Engineer: The target is a thioredoxin family protein from Chloroflexota.

Target sequence: MEVKLILAERCGHHDEARSLIQEAFGDVGITDVEVQEKVVRTEEDALEAKCLGSPTIRVDGFDVEYQEREPDETSAGCRYFNTPAGWKPLPEKGMLVRALQRAKERAAAQ

Starting nanobody, numbered sequentially along the chain: QVQLQESGGGLVQAGGSLRLSCAASGNAIRRLSIGWYRQAPGKEREFVAAITVFDDTTYADSVKGRFTISRDNAKNTVYLQMNSLKPEDTAVYYCASRTRDYWGQGTQVTVSS

Predicted structure:
Amino acid sequence: MEVKLILAERCGHHDEARSLIQEAFGDVGITDVEVQEKVVRTEEDALEAKCLGSPTIRVDGFDVEYQEREPDETSAGCRYFNTPAGWKPLPEKGMLVRALQRAKERAAAQ
Amino acid sequence: QVQLQESGGGLVQAGGSLRLSCAASGNAIRRLSIGWYRQAPGKEREFVAAITVFDDTTYADSVKGRFTISRDNAKNTVYLQMNSLKPEDTAVYYCASRTRDYWGQGTQVTVSS
Repeated sequence: MEVKLILAERCGHHDEARSLIQEAFGDVGITDVEVQEKVVRTEEDALEAKCLGSPTIRVDGFDVEYQEREPDETSAGCRYFNTPAGWKPLPEKGMLVRALQRAKERAAAQ
Repeated sequence: QVQLQESGGGLVQAGGSLRLSCAASGNAIRRLSIGWYRQAPGKEREFVAAITVFDDTTYADSVKGRFTISRDNAKNTVYLQMNSLKPEDTAVYYCASRTRDYWGQGTQVTVSS
């Protein structure tokens, strides 16, 4: 299992995103995965890193929100996630937990 | 650079309907996740509805069942159909991109009792 956190230099919530991932690891029982971080500054950097705005969290290359549906556009901007309470600057923890659970199940089946 | 422009606001009686439009420069609407926000005087801007590039939709509880967000890529427009309008829906309505890099200037909706 590979977990990548892509952050934009011009956006906040970096530490909150890190903490949210660690909390989700705790909920799923993951102890042996190091989060690979990348900081992007430009739209070109975002394109190369497949950043969908900050934060972008990818589990085994799949974005935790869109999964196998990859958007055409990237962004070095500040990402907001769909929730019933509106667009929020961090995903719901449940979104991360579901993505990590699927990846954990894939690894167990191999 | 993408610019967003709202239209379709106006004055309507309670129980009425309006359709707001959000258009993007450069034929960009098909590549954007779009959200609608509103702000009444003296209140914080609040979420209304959103649509992703994959047409997943989300609604605030206060508008669920009354408002419908949709995308027409051929017309380069995201719509907010507002039905069963109430005086508490009175606000300036803004559309914005997912990254909030792009905001429209807003369109006024006034619902009279």

All structures and binding outcomes here are computed, not measured.

Assess whether R31K+T57I+T99N damages binding to the target.

Analyst: It doesn't; predicted binding improves, and this becomes the best design so far. In the binder's CDR1, Lys31 keeps the salt bridge Arg31 made with target Glu73. CDR2 position 57 has no steady contact either way. In CDR3, Thr99 lay against target Gly77 and Cys78, whereas Asn99 only grazes Cys78 and Tyr80. These contacts don't explain the gain.

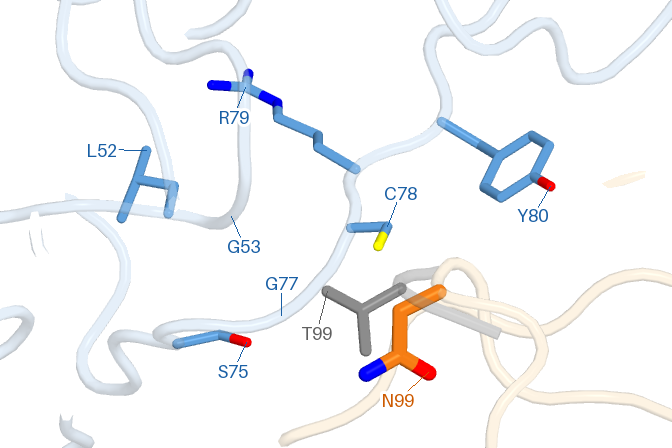
T99N near target Gly77, Cys78 and Tyr80, with the old side chain gray, the new one orange and target residues blue. Each close-up shows one of several predicted models, with close polar atoms joined by dashes; the discussion ignores those that don't recur across predictions.

Engineer: Is the F54L variant a weaker or stronger partner?

Analyst: Much weaker, by prediction, with no reliable placement on the target. Phe54 in CDR2 rests against target Tyr66, Arg69, Glu70 and Pro71. Leucine is also hydrophobic, but probably cannot replace a broad, flat ring there.

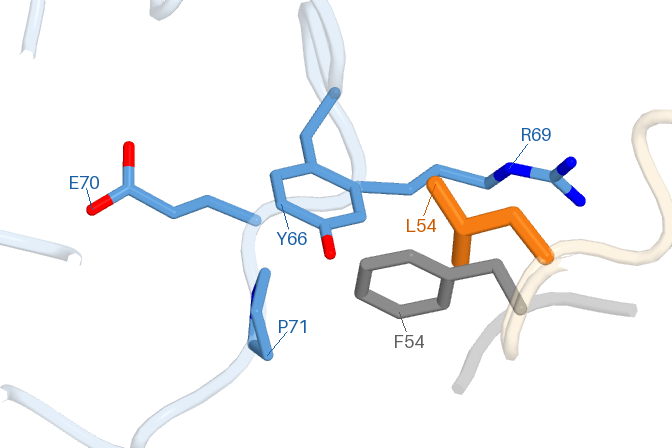
F54L beside target Tyr66, Arg69, Glu70 and Pro71.

Engineer: Does T52I make the binder stick better?

Analyst: Yes, modelled binding improves, and we keep it. Thr52 in CDR2 only brushed target Glu65, Tyr66 and Asn82, while the larger isoleucine sits against Glu65 and Asn82. Binder Val53 also meets Tyr66, and framework Tyr37 gains a hydrogen bond to the backbone of target Trp87, suggesting a snugger fit.

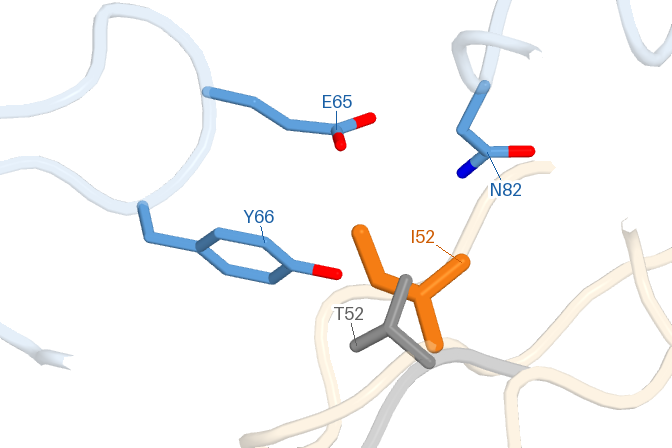
T52I beside target Glu65, Tyr66 and Asn82.

Engineer: I only have budget for variants that improve binding. Does D56Q+R98L+N99K qualify?

Analyst: It doesn't; predicted binding drops sharply, and the pose becomes uncertain. CDR2's Asp56 formed a salt bridge with target Arg69. CDR3's Arg98 paired with target Glu65, hydrogen-bonded to Tyr66 and the Tyr80 backbone, and lay against Tyr80 and Trp87. Neither replacement is charged, which probably matters more than changing the lightly engaged Asn99.

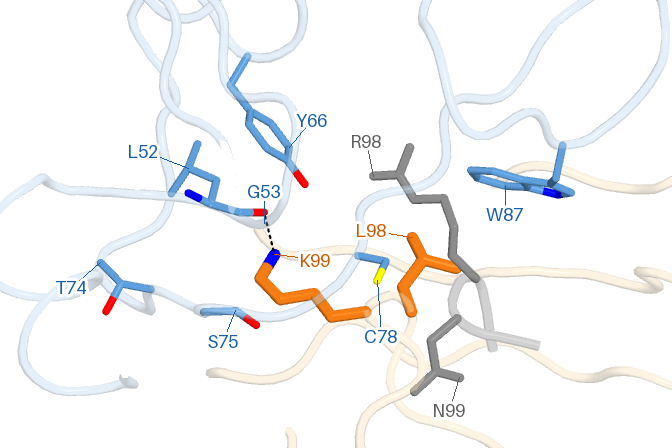
R98L and N99K with target residues including Tyr66, Cys78 and Trp87.

Engineer: Which direction does affinity move with I52T+D56Y+R98L?

Analyst: Steeply downward in the prediction, with no dependable pose. Binder position 52 gives up the isoleucine that met target Glu65 and Asn82, Tyr56 cannot form a salt bridge, and Leu98 lacks arginine's hydrogen-bond donors. The blame can't be divided among them.

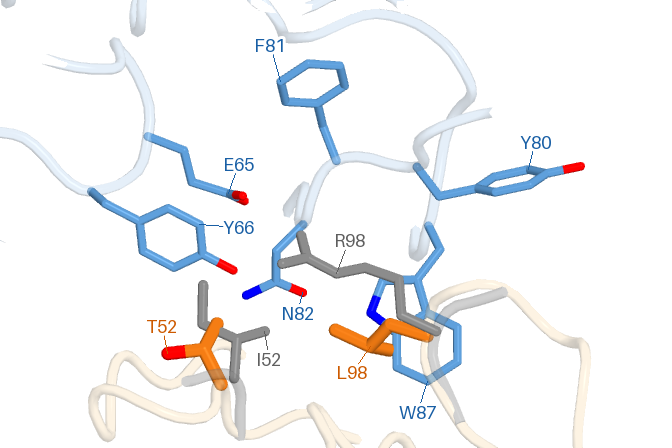
R98L and I52T near target Glu65, Tyr66, Tyr80 and Asn82, with the variant laid onto the earlier design's pose.

Engineer: Is binding diminished in the S33H+F54Q+T58L variant?

Analyst: Yes, greatly, according to the model, which cannot settle on a complex. The binder loses the Phe54 ring, along with the hydrogen bond from CDR2's Thr58 to target Asn82. CDR1's Ser33, which skimmed target Tyr66 and Trp87, also grows bulkier. Any of these could contribute.

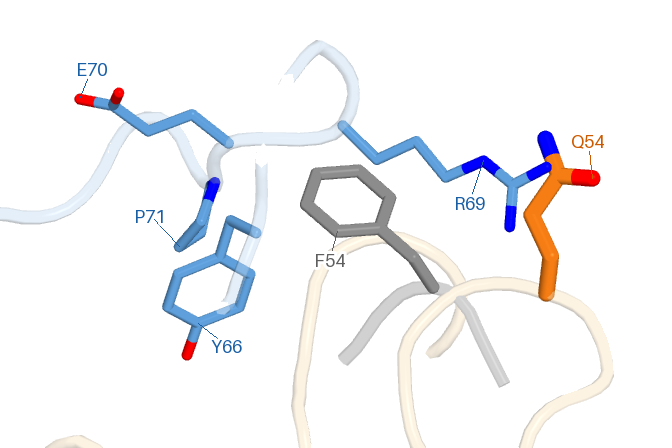
F54Q beside target Tyr66, Arg69, Glu70 and Pro71.

Engineer: Assess whether A96M+R98S damages binding.

Analyst: It does; predicted binding suffers badly, and no clear pose emerges. Serine is too short to reproduce binder Arg98's network with target Glu65, Tyr66 and Tyr80. Methionine may also crowd target Trp87, which CDR3's Ala96 just reached.

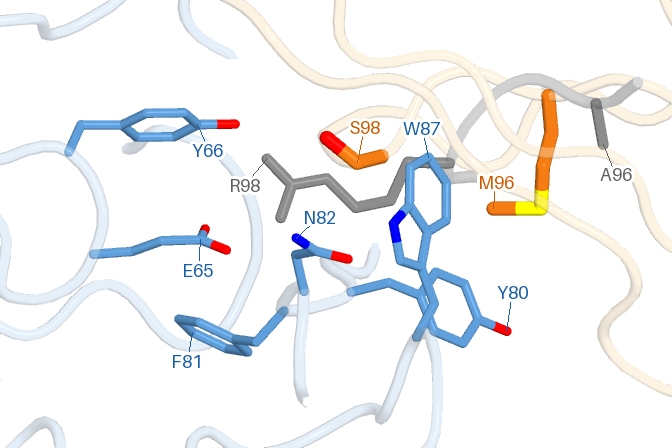
R98S and A96M near target Glu65, Tyr66, Tyr80 and Trp87.

Engineer: Is the S97R variant a weaker or stronger partner?

Analyst: Far weaker, it appears, with no trustworthy modelled complex. Ser97 in CDR3 only grazed target Trp87, so lost contacts don't explain it. This version of the loop may not accommodate a long, charged side chain.

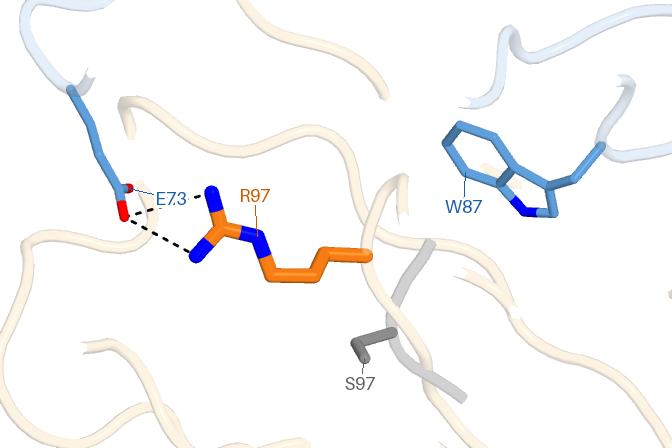
S97R with target Glu73 and Trp87.

Engineer: Does F54H+D56Y+S97W make the binder stick better?

Analyst: No, predicted binding is much worse and the placement is unresolved. Histidine puts a smaller, more polar ring where binder Phe54 met target Tyr66 and Pro71. Tyr56 drops the charge that paired with target Arg69, and Trp97 adds bulk near target Trp87. Their effects aren't separable.

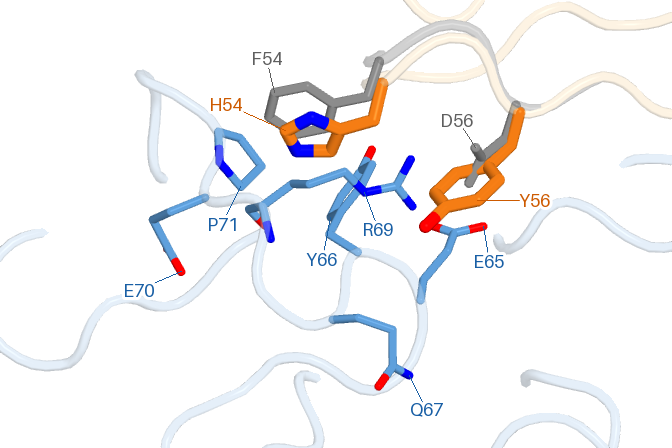
F54H and D56Y near target Tyr66, Arg69 and Pro71, with the variant laid onto the earlier design's pose.

Engineer: Does S33Y+F54Y qualify for my budget?

Analyst: It doesn't; computed binding falls a long way, leaving no credible pose. Binder Tyr54 keeps the ring but adds a hydroxyl, which may fit poorly against the target's Tyr66 and Arg69 to Pro71. Alternatively, Tyr33 may be too large for serine's place by target Tyr66 and Trp87.

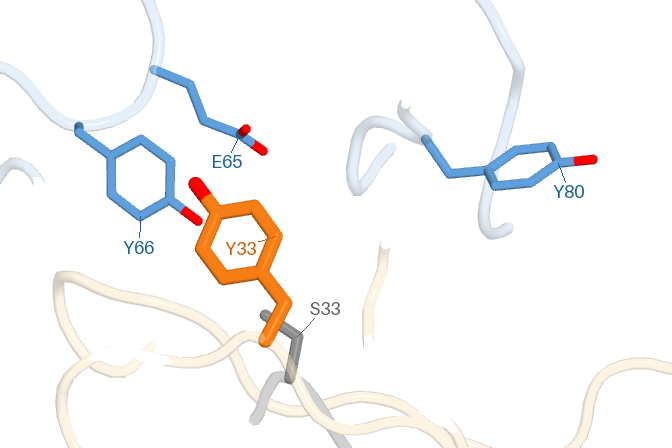
S33Y near target Glu65, Tyr66 and Tyr80.

Engineer: Which way does affinity move with R30Y?

Analyst: Sharply downward, by prediction, and the docking becomes unreliable. Arg30 in CDR1 made a salt bridge with target Asp72. Neutral tyrosine cannot, so positive charge seems useful facing this acidic stretch.

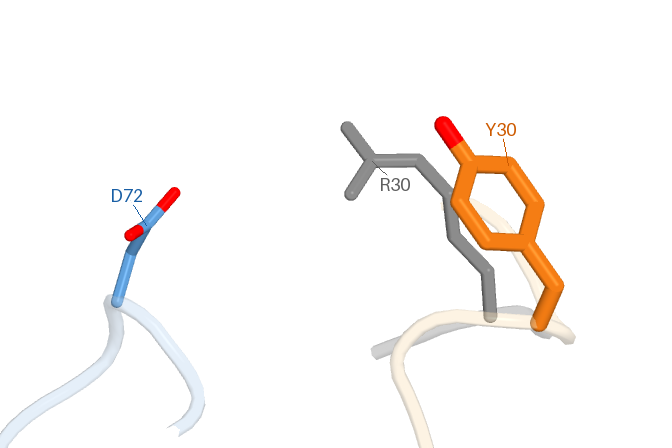
R30Y beside target Asp72.

Engineer: Is binding diminished with S97R+D101N?

Analyst: No; it is predicted to be enhanced, giving a new best design so far. Binder Arg97 only brushes target Trp87, as serine did. CDR3 position 101 has no steady contact before or after, and binder Lys31 loses its salt bridge to target Glu73. The contacts don't explain the gain, but S97R alone did badly in the same design, so Arg97's effect appears to depend on position 101.

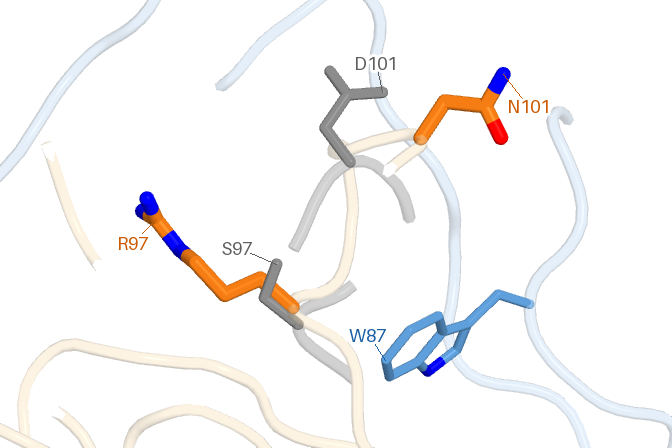
S97R and D101N with target Trp87.

Engineer: Assess whether K31R+I52T damages binding.

Analyst: It doesn't; predicted binding improves greatly, and both reversions are carried forward. Lys31 was only skimming target Glu73, and Arg31 makes no steady contact. Thr52 leans on target Tyr66 rather than isoleucine's Glu65 and Asn82. Binder Thr58 trades its hydrogen bond to Asn82 for close contact with Asn82 and Thr83, while Ala96 replaces Ala50 against target Trp87. This suggests a subtly reseated interface, though neither substitution can be credited alone.

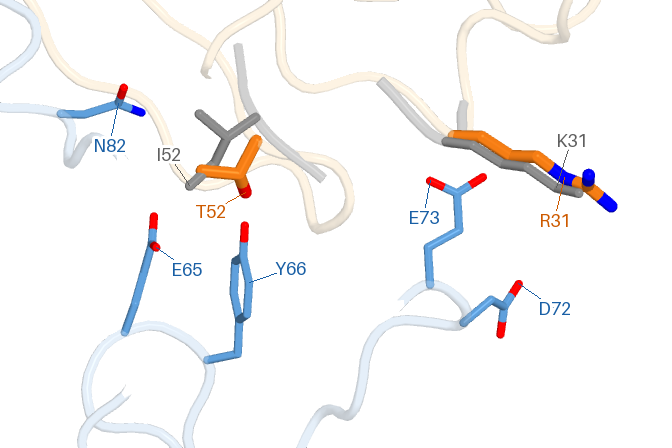
I52T and K31R near target Glu65, Tyr66, Glu73 and Asn82.

Engineer: Is G35W+A96F a weaker or stronger partner?

Analyst: Much weaker, the model suggests, with no settled pose. Binder Gly35, at the end of CDR1, lightly touches target Trp87, and Ala96 sits against it. Large aromatics there probably fill space the tryptophan needs.

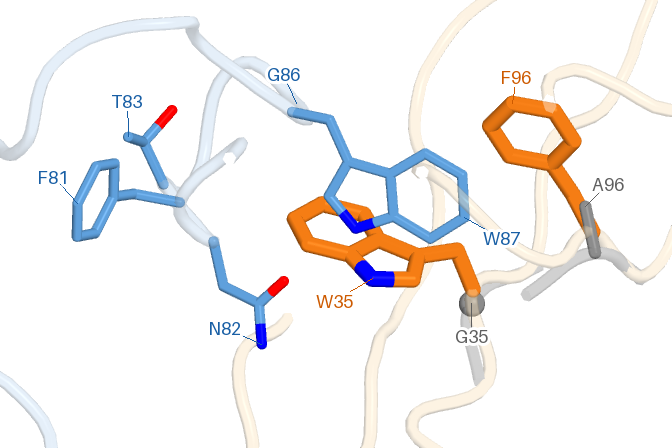
A96F and G35W near target Phe81, Gly86 and Trp87, with the variant laid onto the earlier design's pose.

Engineer: Does D56E make the binder stick better?

Analyst: No, modelled binding is far worse, and the complex is no longer well defined. Glutamate keeps the charge with which binder Asp56 engaged target Arg69, but is one carbon longer. The site seems to need aspartate's reach as well as its charge.

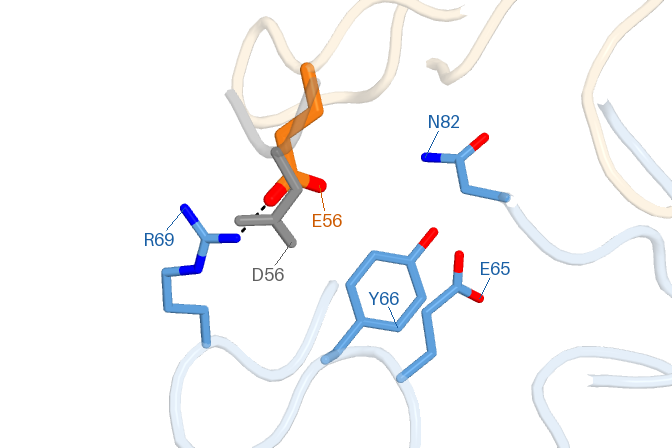
D56E near target Glu65, Tyr66, Arg69 and Asn82.

Engineer: Does F54Y+Y59E+R98F qualify for my budget?

Analyst: It doesn't; expected binding goes far down, without a convincing pose. Binder Phe98 might lie against target Tyr80 or Trp87, but cannot supply arginine's salt bridge or side-chain hydrogen bonds. Position 54 again gains a hydroxyl, and CDR2's Tyr59, which grazed target Pro84, becomes acidic. No single cause is isolated.

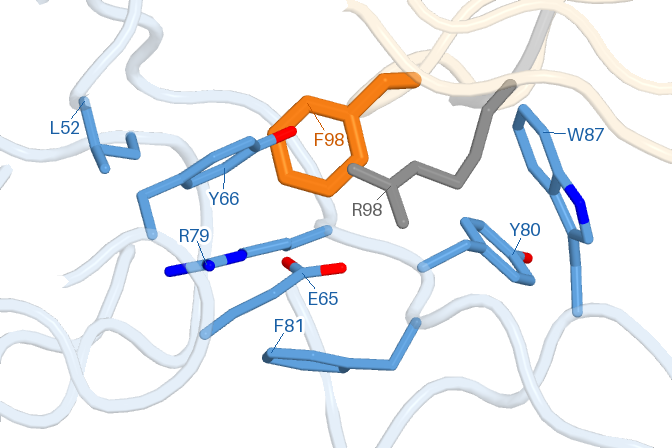
R98F among target residues including Glu65, Tyr66, Tyr80 and Trp87.

Engineer: Which direction does affinity move with G35L+F54Y?

Analyst: Far downward in the model, with the placement in doubt. Binder Leu35 may crowd target Trp87, or Tyr54 may disturb the fit around target Pro71. Every variant carrying F54Y has fared badly, though always alongside other substitutions.

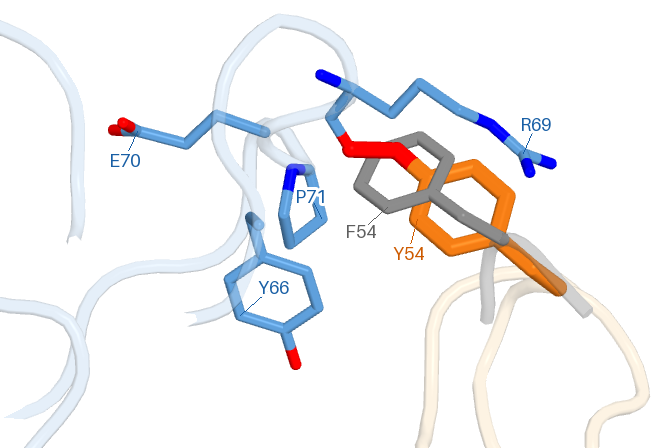
F54Y beside target Tyr66, Arg69, Glu70 and Pro71.

Engineer: Is binding diminished with A96I+R97L?

Analyst: Yes, heavily, by prediction. Binder Ile96 reaches target Tyr80 as well as Trp87, but Leu97 forfeits the salt bridge Arg97 makes with target Glu73 in the best design so far. Binder Ala50 regains Trp87 and Thr58 its hydrogen bond to Asn82, while Thr52 leaves Tyr66 and Phe54 leaves Glu70. The added hydrophobic contact apparently cannot offset the lost charge pair and altered fit.

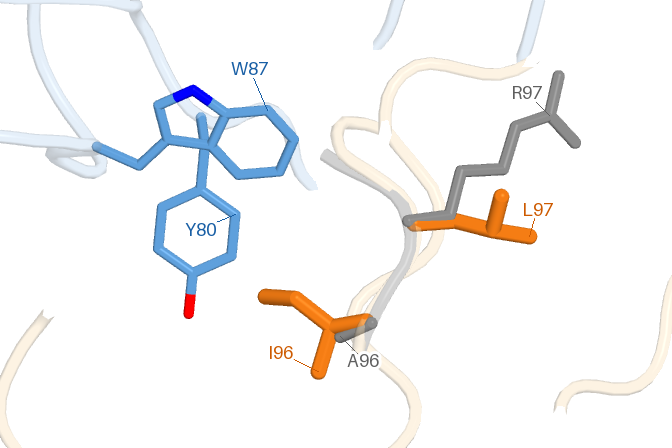
A96I and R97L near target Tyr80 and Trp87, with the old binder laid onto the new pose.

Engineer: Which design is best overall?

Analyst: The K31R+I52T variant, which differs from the start by T57I+S97R+T99N+D101N. It is predicted to bind far better than the start, with a confidently modelled interface.

Final sequence: QVQLQESGGGLVQAGGSLRLSCAASGNAIRRLSIGWYRQAPGKEREFVAAITVFDDITYADSVKGRFTISRDNAKNTVYLQMNSLKPEDTAVYYCARRNRNYWGQGTQVTVSS

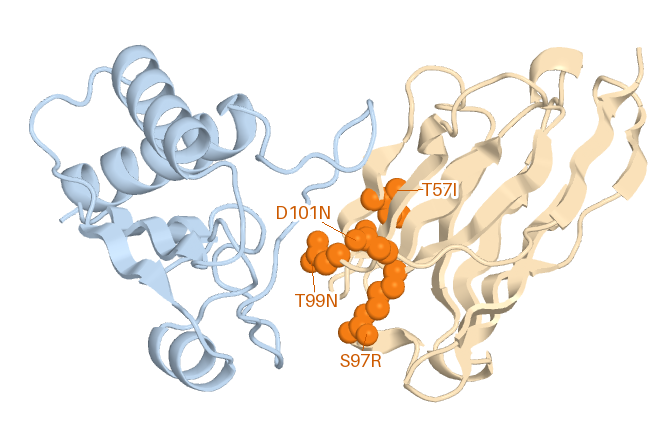
The final complex, with the target pale blue, the binder pale orange and side chains that differ from the start as orange spheres.

Engineer: What does this target want from a binder?

Analyst: The predictions favor a close fit to its loops, from Glu65 to Glu73 and Arg79 to Trp87. In CDR2, they favor phenylalanine at 54 against target Tyr66 and Arg69 to Pro71, and aspartate at 56 facing Arg69. Even the conservative F54L and D56E are strongly disfavored. Binder Thr52 and Val53 cover Tyr66, and Thr58 covers Asn82 to Pro84.

In CDR3, they favor Arg98 for target Glu65, Tyr66 and Tyr80, although it was only replaced in combinations. Arg97 reaches target Glu73 but was favored only together with Asn101, and Asn99 hydrogen-bonds to the Tyr80 backbone. CDR1's Arg30 also looks worth keeping, though its salt bridge is absent from the final model.

Target Trp87 is held by binder Tyr37, Ala96, Arg98 and Trp103, with framework Phe47 against neighboring Pro84 to Gly86. Small residues seem preferred at binder positions 33, 35 and 96, again judging from combinations. The predictions argue against crowding that tryptophan, trading charge pairs for hydrophobic bulk, or assuming a substitution acts the same in every background.